# Substitutions in a nanobody against a cupin domain-containing protein

The target was a cupin domain-containing protein from Enterobacteriaceae.

Target sequence: MSADERQPVRINTQEAANWHGQPQRQVCPLFSGTSETVLLQKIAPGERIFCAPLVGGAEILLLQGELHAPEGCYGAGSWMRFPPDDMPALMATASRALFYLKTGHLSPTTLTGATL

Starting nanobody, numbered sequentially along the chain: DVQLVESGGGSVQAGGSLRLSCAASGKTDFILYMGWFRQAPGKEREGVAAGNRRYGKTYYADSVKGRFTVSLDNAENTVYLQMNSLKPEDTALYYCAAGFVDYAGGLRTNYYAYWGQGTQVTVSS

Predicted structure:
Amino acid sequence: MSADERQPVRINTQEAANWHGQPQRQVCPLFSGTSETVLLQKIAPGERIFCAPLVGGAEILLLQGELHAPEGCYGAGSWMRFPPDDMPALMATASRALFYLKTGHLSPTTLTGATL
Amino acid sequence: DVQLVESGGGSVQAGGSLRLSCAASGKTDFILYMGWFRQAPGKEREGVAAGNRRYGKTYYADSVKGRFTVSLDNAENTVYLQMNSLKPEDTALYYCAAGFVDYAGGLRTNYYAYWGQGTQVTVSS
Repeated sequence: MSADERQPVRINTQEAANWHGQPQRQVCPLFSGTSETVLLQKIAPGERIFCAPLVGGAEILLLQGELHAPEGCYGAGSWMRFPPDDMPALMATASRALFYLKTGHLSPTTLTGATL
Repeated sequence: DVQLVESGGGSVQAGGSLRLSCAASGKTDFILYMGWFRQAPGKEREGVAAGNRRYGKTYYADSVKGRFTVSLDNAENTVYLQMNSLKPEDTALYYCAAGFVDYAGGLRTNYYAYWGQGTQVTVSS
């Protein structure tokens, strides 16, 4: 779609300048295409990952920390996939959670090209 | 990095209209939400209206529904706020904001990474 989608991307996620947001939620953008966004995210204890339904679904790989869900807790190395329109109740527990997050890639193409 | 520049603020009589604009420049490809927040003296910053660039969804505070319209021009990386039927309680410093996440619910400040300097809106009786 865009020229950026055809170019390799290399990002040093240890560089502070690549992280943005507030202490309770910081984001390191990795890739943004027409139908997907890929980022790393850090959230403080007690923060929820999702506060709105996942229109295009999500995939998470937990890199550090622990996430609480109604069915139990998940530690580093856990991989989770959620369908479109789900709103998973995931919350960082006692420590900051660091995770890889991909969103939008599961949506039908019916929203491709839509604008406000 | 992303820079946000607001314009369009000013003074107007109650019942009047204003249109705010905010242009984003820099690394705008990662921006999924753009929106407007406001802060009156002595009050907390509150969400006013926002739009999602990918899915077209818009969000409004209850206090502005039916009077304010947010719109996005993705080609120009610009968000607008059309403010009609203005009331003295709409008086505030209006901030443009932009964020990277597409699941934020629209009006929560902690999902927005970039903020403009603000543009003053004053509505007199």

All structures and binding effects described here were computed rather than measured, and they may be mistaken.

## CDR3 and the target strands around Val27

The first mutant carried Asn110Ser in CDR3, and computed binding stayed about level. The asparagine had only grazed the target's Gln22, Arg25 and Glu47, while the shorter serine rested against the target's Gln24. Exchanging one small polar side chain for another at this lightly engaged position seemed to matter little. The starting design remained the parent, the best design so far and the basis for the next mutant.

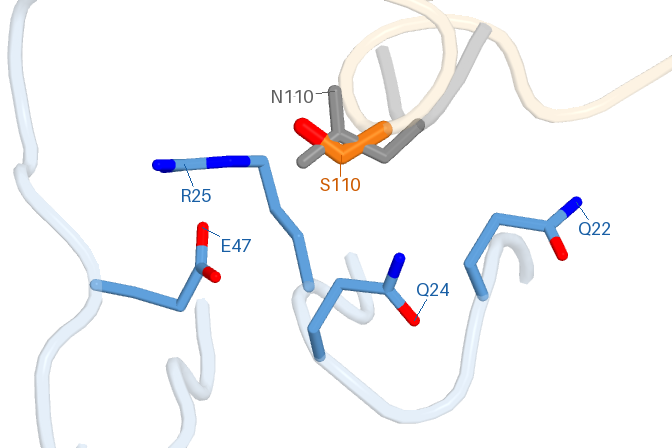
Asn110Ser near the target's Gln22, Gln24, Arg25 and Glu47, with the old side chain in gray, the new one in orange and target residues in blue. Dashes in these pictures mark polar contacts in a single prediction; a bond that most other predictions lack is treated as absent in the text.

Tyr55Val in CDR2, together with Phe100Gln in CDR3, was predicted to bind worse. In the parent, Tyr55 lay against the target's Val55, and Phe100 covered the target's His20, Val27 and Pro29. The mutant could not be placed reliably, so its contacts were unknown. Removing both aromatic rings plausibly cost nonpolar surface, but their effects could not be separated.

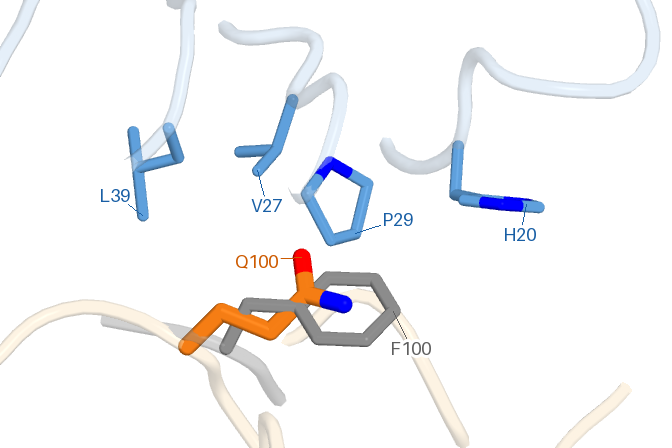
Phe100Gln with the target's His20, Val27, Pro29 and Leu39.

With Phe100Pro, Val101Ile and Asn110Ser combined, the modelled interaction got stronger. Pro100 kept contact with the target's Val27 and reached Leu39 in place of His20 and Pro29. Val101 had only skimmed the target, whereas the larger isoleucine settled against its Arg25 and Val27. Ser110 made glancing contacts. Elsewhere, the binder's Asp1 met the target's His20, and the binder's Arg108 eased away from the target's Cys51.

Proline restricts the backbone, and both it and isoleucine suit a nonpolar patch. Since Asn110Ser alone had been neutral, that pair probably supplied the gain. All three substitutions entered the new parent.

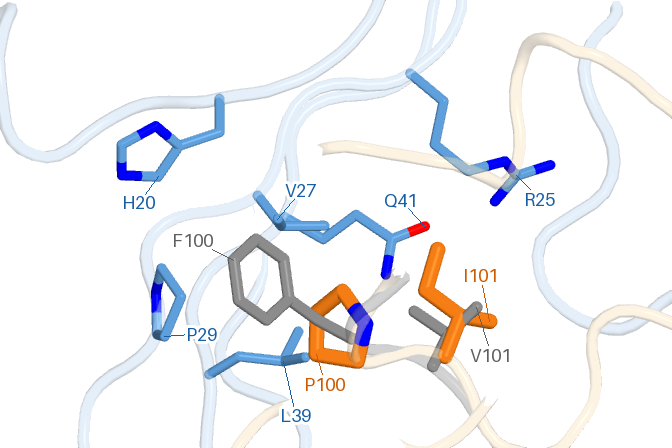
Phe100Pro and Val101Ile beside the target's Arg25, Val27, Pro29 and Leu39.

The calculation disfavored the next mutant, Tyr55His with Pro100Ala. His55 still lay against the target's Val55, but Ala100 only brushed the Val27 and Leu39 that proline had pressed against. The binder's Ile101 also lost the target's Arg25 and Val27, and its Asp1 left His20. This suggested a loosened CDR3, although the histidine may have contributed to the decline.

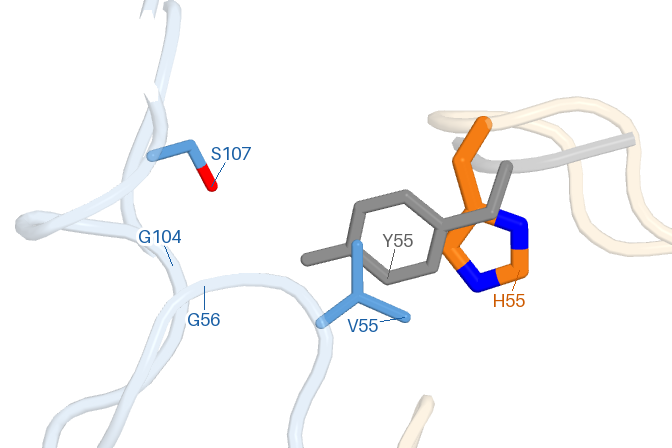
Tyr55His near the target's Val55, Gly56 and Gly104.

Pro100Val plus Tyr103Gln was inferior by the score. Valine held the target's Val27 but not Leu39. The binder's Tyr103 had nestled among the target's Ile49, Phe50, Leu54, Leu101 and Thr103, hydrogen-bonding to Gln41 and, backbone to backbone, to Ala52. Glutamine preserved only the Gln41 bond and the Phe50 contact, while the binder's Asp102 moved against the target's Thr103. Thinner nonpolar contact at either substituted position could have explained the result.

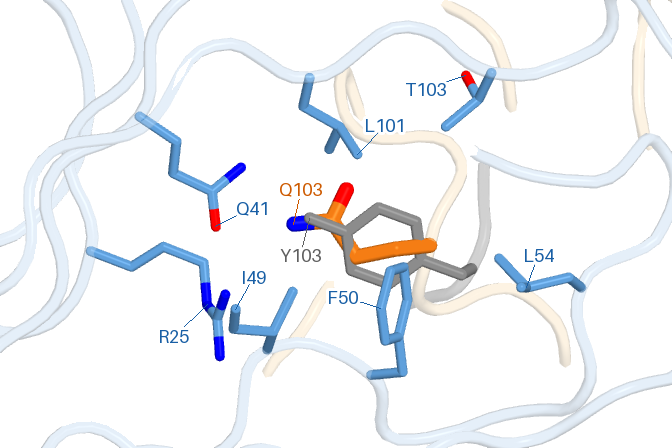
Tyr103Gln among the target's Gln41, Ile49, Phe50, Leu54, Leu101 and Thr103.

## CDR1, CDR2 and the target's Ser32 to Thr37

Computed binding went up with Leu32Asn in CDR1. Leucine had simply leaned on the target's Thr37, whereas asparagine hydrogen-bonded to it. An amide of similar size likely suited this hydroxyl-bearing surface better than a hydrocarbon did.

CDR3 shifted too. The binder's Tyr103 and Tyr111 gained hydrogen bonds to the backbone of the target's Ile49, Tyr103 lost its bond to Ala52, and Ser110 met the target's Gln24. The benefit may therefore have been partly indirect. This mutant became the parent.

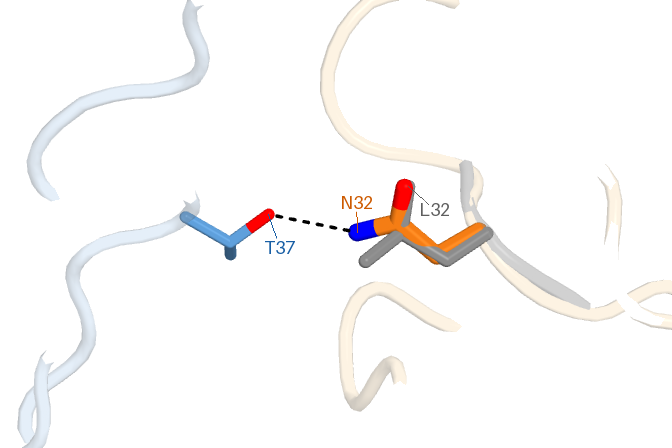
Leu32Asn beside the target's Thr37.

Arg54Pro in CDR2 and Tyr112His in CDR3 together made the modelled interaction much weaker. Arg54 had lain along the target's Glu36, hydrogen-bonding to Thr37 and to the backbone of Gly33 and Glu36. Proline, which has no hydrogen-bond donor, made no lasting contact. Position 112 stayed at the fringe, near the target's Gln22, with either side chain. The binder's Ser110 lost the target's Gln24, and its Tyr111 lost the bonds to Arg25 and Ile49. The missing arginine was the likelier cause.

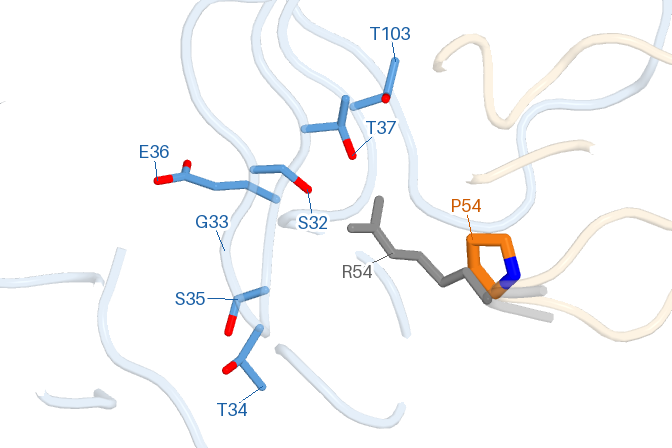
Arg54Pro at the target's Gly33, Glu36 and Thr37.

Arg54Gln alone was also predicted to bind far worse. Glutamine can donate hydrogen bonds, yet it formed no stable contact with the target. The binder's Tyr103 lost its bond to the target's Ile49, Ser110 left Gln24, and Tyr111 lost its bond to Arg25. Polarity was apparently not enough: the site seemed to need arginine's reach and its positively charged guanidinium, which can engage several oxygen atoms at once.

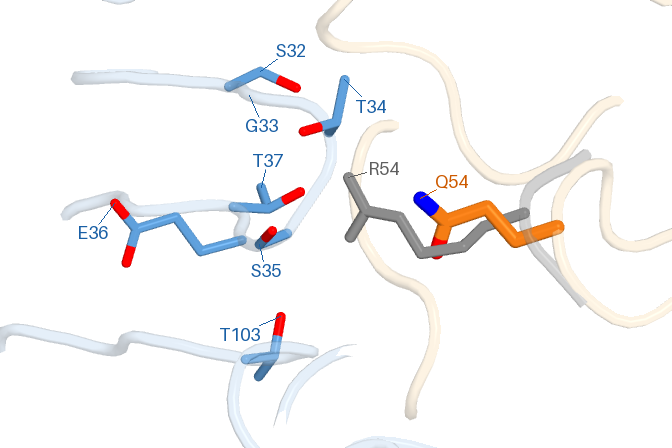
Arg54Gln at the target's Gly33, Glu36 and Thr37.

## Around the target's His20, Pro29 and Thr103

Tyr114Glu, at the end of CDR3, lowered computed binding. The tyrosine ring had rested on the target's His20, which glutamate hardly reached, and the binder's Tyr103 also lost contact with the target's Thr103. A flexible, charged side chain was probably a poor replacement for a flat ring against the histidine.

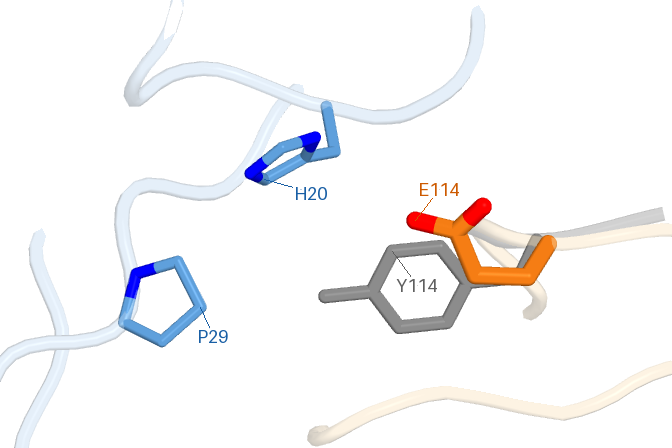
Tyr114Glu near the target's His20 and Pro29.

The triple mutant Phe30Ser, Tyr103Leu and Arg108Asp scored about the same as the parent and was not carried forward. The binder's Phe30 had spanned the target's Pro29, Leu30, Phe31 and Ser32, but serine kept only Pro29. Leu103 retained none of the tyrosine's contacts, and Asp108 lost arginine's faint touch on the target's Cys51.

In return, the binder's Arg54 bonded to the backbone of the target's Thr34, Pro100 reached Pro29, and Asp102 moved against Thr103. These gains did not obviously account for the tie. Opposing effects may have cancelled, so the result did not clear any one substitution as harmless.

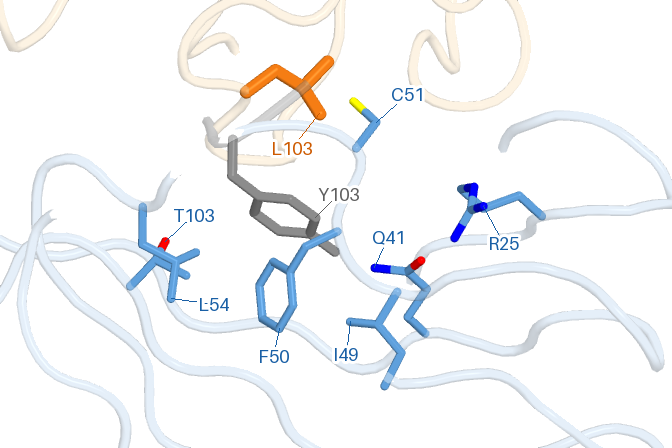
Tyr103Leu among the target's Gln41, Ile49, Phe50, Leu54 and Thr103.

Phe30Gly with Tyr114His was strongly disfavored by the calculation. Glycine left only a trace of contact with the target's Ser32, and the binder's Asp29 lost its backbone hydrogen bond to that residue. His114 still lay against the target's His20. New contacts from the binder's Arg54, Pro100 and Tyr111, to the target's Thr34, Pro29 and Cys51 respectively, did not compensate. A smaller, more flexible CDR1 was a plausible cause, though the histidine was not tested alone.

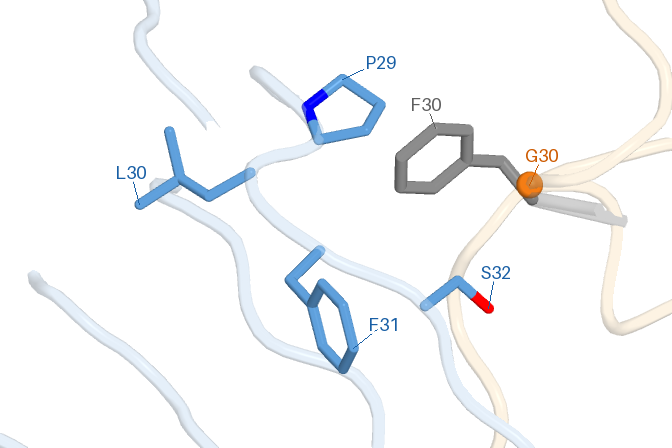
Phe30Gly over the target's Pro29, Leu30, Phe31 and Ser32.

The modelled interaction weakened when Tyr33Ala, Asp102Trp and Arg108Tyr were introduced together. Position 33 had no persistent target contact before or after. Asp102 had hydrogen-bonded to the target's Thr103, while tryptophan spread across Ser35, Glu36, Thr37, Thr103 and Gly104. Tyr108 settled on the target's Cys51, and the binder's Ser110 and Tyr111 gained bonds to Glu47 and the Cys51 backbone.

However, the binder's Arg54 lost its hold on the target's Glu36 and Thr37. The bulky indole may have crowded it out, trading well-placed hydrogen bonds for less useful surface contact.

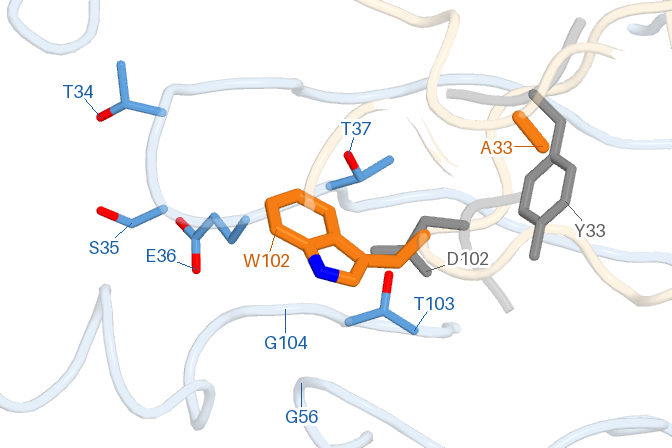
Asp102Trp and Tyr33Ala near the target's Ser35, Glu36, Thr37, Thr103 and Gly104.

Computed binding fell sharply with Pro100Asn. Proline had sat against the target's Val27 and Leu39, and the mutant gave no trustworthy arrangement to compare with it. Asparagine would both free the backbone and bring a polar amide to a nonpolar patch. That reading agreed with the earlier decline when glutamine occupied this position alongside another substitution.

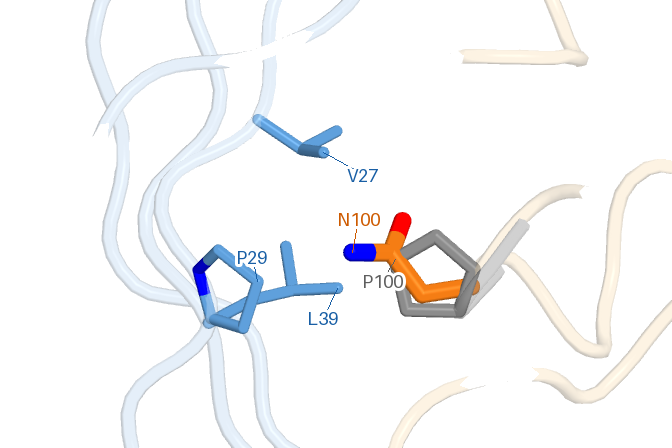
Pro100Asn beside the target's Val27, Pro29 and Leu39.

The single mutant Phe30Ala was inferior to the parent by the score. Alanine kept the target's Pro29 but gave up Leu30, Phe31 and Ser32, and a new contact between the binder's Pro100 and Pro29 did not make up the difference. The broad ring therefore appeared useful, which suggested that other changes had offset its loss in the earlier Phe30Ser combination.

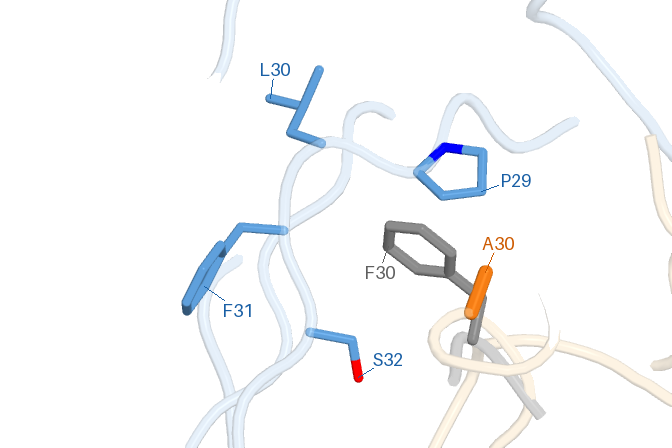
Phe30Ala over the target's Pro29, Leu30, Phe31 and Ser32.

Ala113Arg in CDR3 was predicted to bind much worse. The alanine's methyl group had been tucked against the target's His20. With arginine, the position of the nanobody became too uncertain to read contacts from. A long, charged side chain may simply not have fitted there.

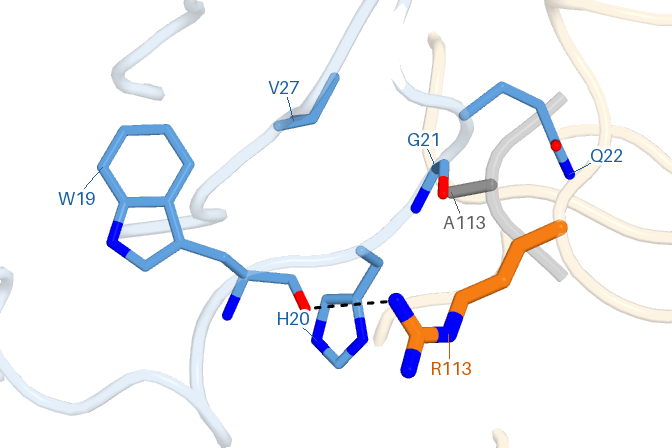
Ala113Arg near the target's Trp19, His20, Gly21 and Gln22.

## CDR2, its neighbors and the CDR3 flank near the target's Cys51

The calculation favored Tyr33Ala in CDR1 paired with Asn52Asp in CDR2. Neither position had a stable target contact before or after, so direct contacts did not explain the gain. Nearby, the binder's Asn32 switched its hydrogen bond from the target's Thr37 to Ser32, and its Asp29 lost the backbone bond to Ser32. The binder's Arg54 added a bond to the target's Thr34 backbone, and its Tyr55 reached Gly56.

The pair may have changed how the loops were supported, but neither substitution was tested alone. Both were kept in the new parent.

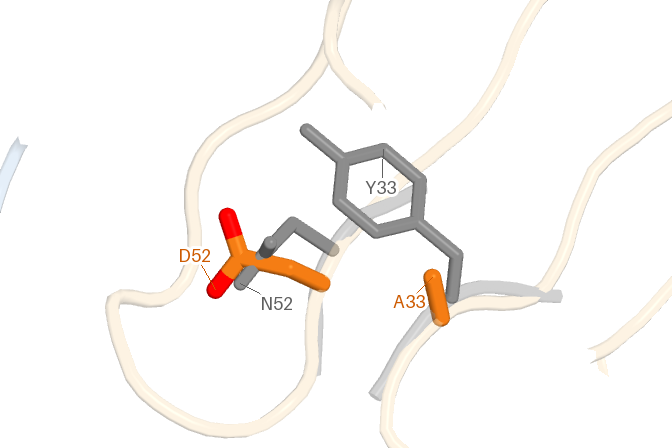
Tyr33Ala and Asn52Asp, with no target residue close enough to be drawn.

Combining Tyr55Phe with Gly105Arg and Gly106Leu drove computed binding far down. Tyr55 had contacted the target's Val55, Gly56 and Gly104 and hydrogen-bonded to the Gly104 backbone. Phenylalanine, lacking the hydroxyl, kept only Val55. Arg105 merely skirted the target's Cys51 and Ala52, and Leu106, like the glycine before it, found no regular partner.

The binder's Lys57 left the target's Val55, its Pro100 left Pro29, and its Asp29 and Asn32 reverted to their earlier bonds. Either the lost hydroxyl or strain from replacing the CDR3 glycines, which allow tight backbone turns, could have been responsible.

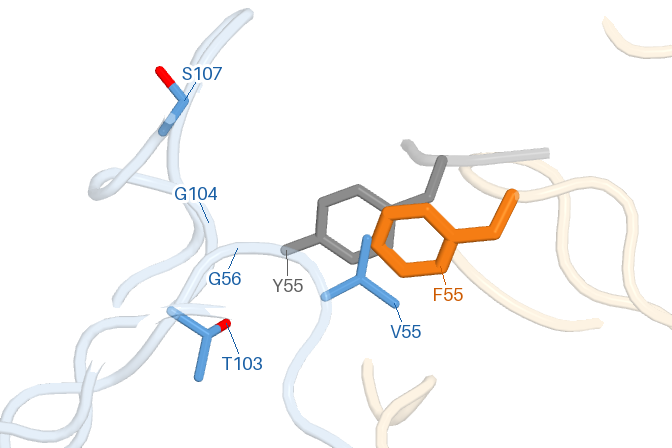
Tyr55Phe beside the target's Val55, Gly56 and Gly104.

Tyr111Phe left the modelled interaction essentially unchanged, and the parent was retained. The ring still lay against the target's Arg25, Ile49 and Cys51, but the hydrogen bonds to Arg25 and to the backbone of Arg48 and Ile49 disappeared. The binder's Arg108 also came close to the like-charged Arg48 of the target. The ring seemed to matter more than the hydroxyl, perhaps because those bonds only replaced ones otherwise made with water.

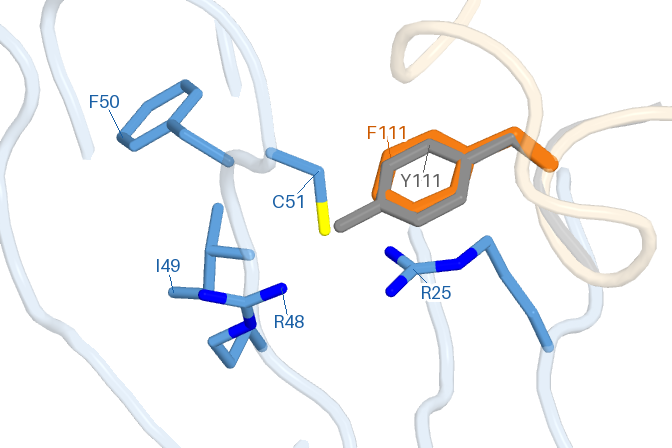
Tyr111Phe among the target's Arg25, Arg48, Ile49 and Cys51.

## What this target wants from a binder

The best design overall carried Leu32Asn, Tyr33Ala, Asn52Asp, Phe100Pro, Val101Ile and Asn110Ser. It was predicted to bind far better than the starting nanobody, with moderate confidence in the modelled interface.

Final sequence: DVQLVESGGGSVQAGGSLRLSCAASGKTDFINAMGWFRQAPGKEREGVAAGDRRYGKTYYADSVKGRFTVSLDNAENTVYLQMNSLKPEDTALYYCAAGPIDYAGGLRTSYYAYWGQGTQVTVSS

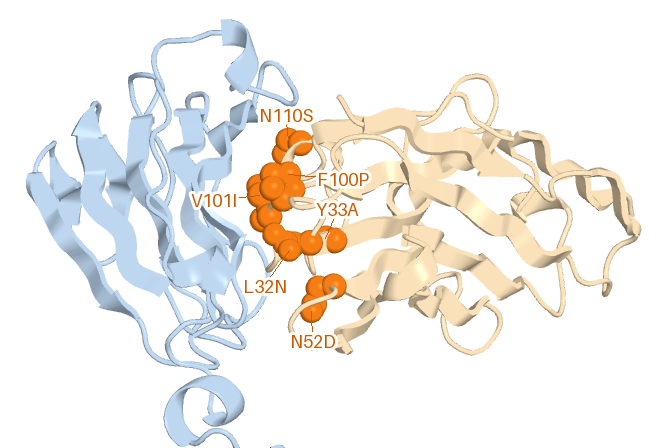
The whole final complex, with the target in pale blue, the binder in pale orange and the side chains that differ from the start as orange spheres.

At the target's polar stretch from Ser32 to Thr37, the predictions favored hydrogen-bonding side chains: arginine at binder position 54 and asparagine at 32, each supported by a single substitution. Asp102 bonded to the target's Thr37 and Thr103 in the final model. Ala33 and Asp52 were favored as a pair, apparently acting indirectly.

Elsewhere the predictions favored close-fitting, largely nonpolar side chains. These were the binder's Pro100 and Ile101 at the patch around the target's Val27, Phe30 across Pro29 to Ser32, and a small Ala113 with an aromatic Tyr114 at His20. Either tyrosine or phenylalanine served at binder position 111, and either asparagine or serine at 110. The binder's Tyr55 and Tyr103 made broad contacts but were changed only in combinations, and one mutant lacking Tyr103 matched its parent, so their importance was less certain.

The calculations argued against replacing the binder's Arg54, trimming Phe30, putting a polar amide at 100, or placing arginine at 113 or glutamate at 114. More tentatively, they disfavored added bulk at 102, 105 and 106, where larger side chains may have disturbed the neighbors that carried the interface.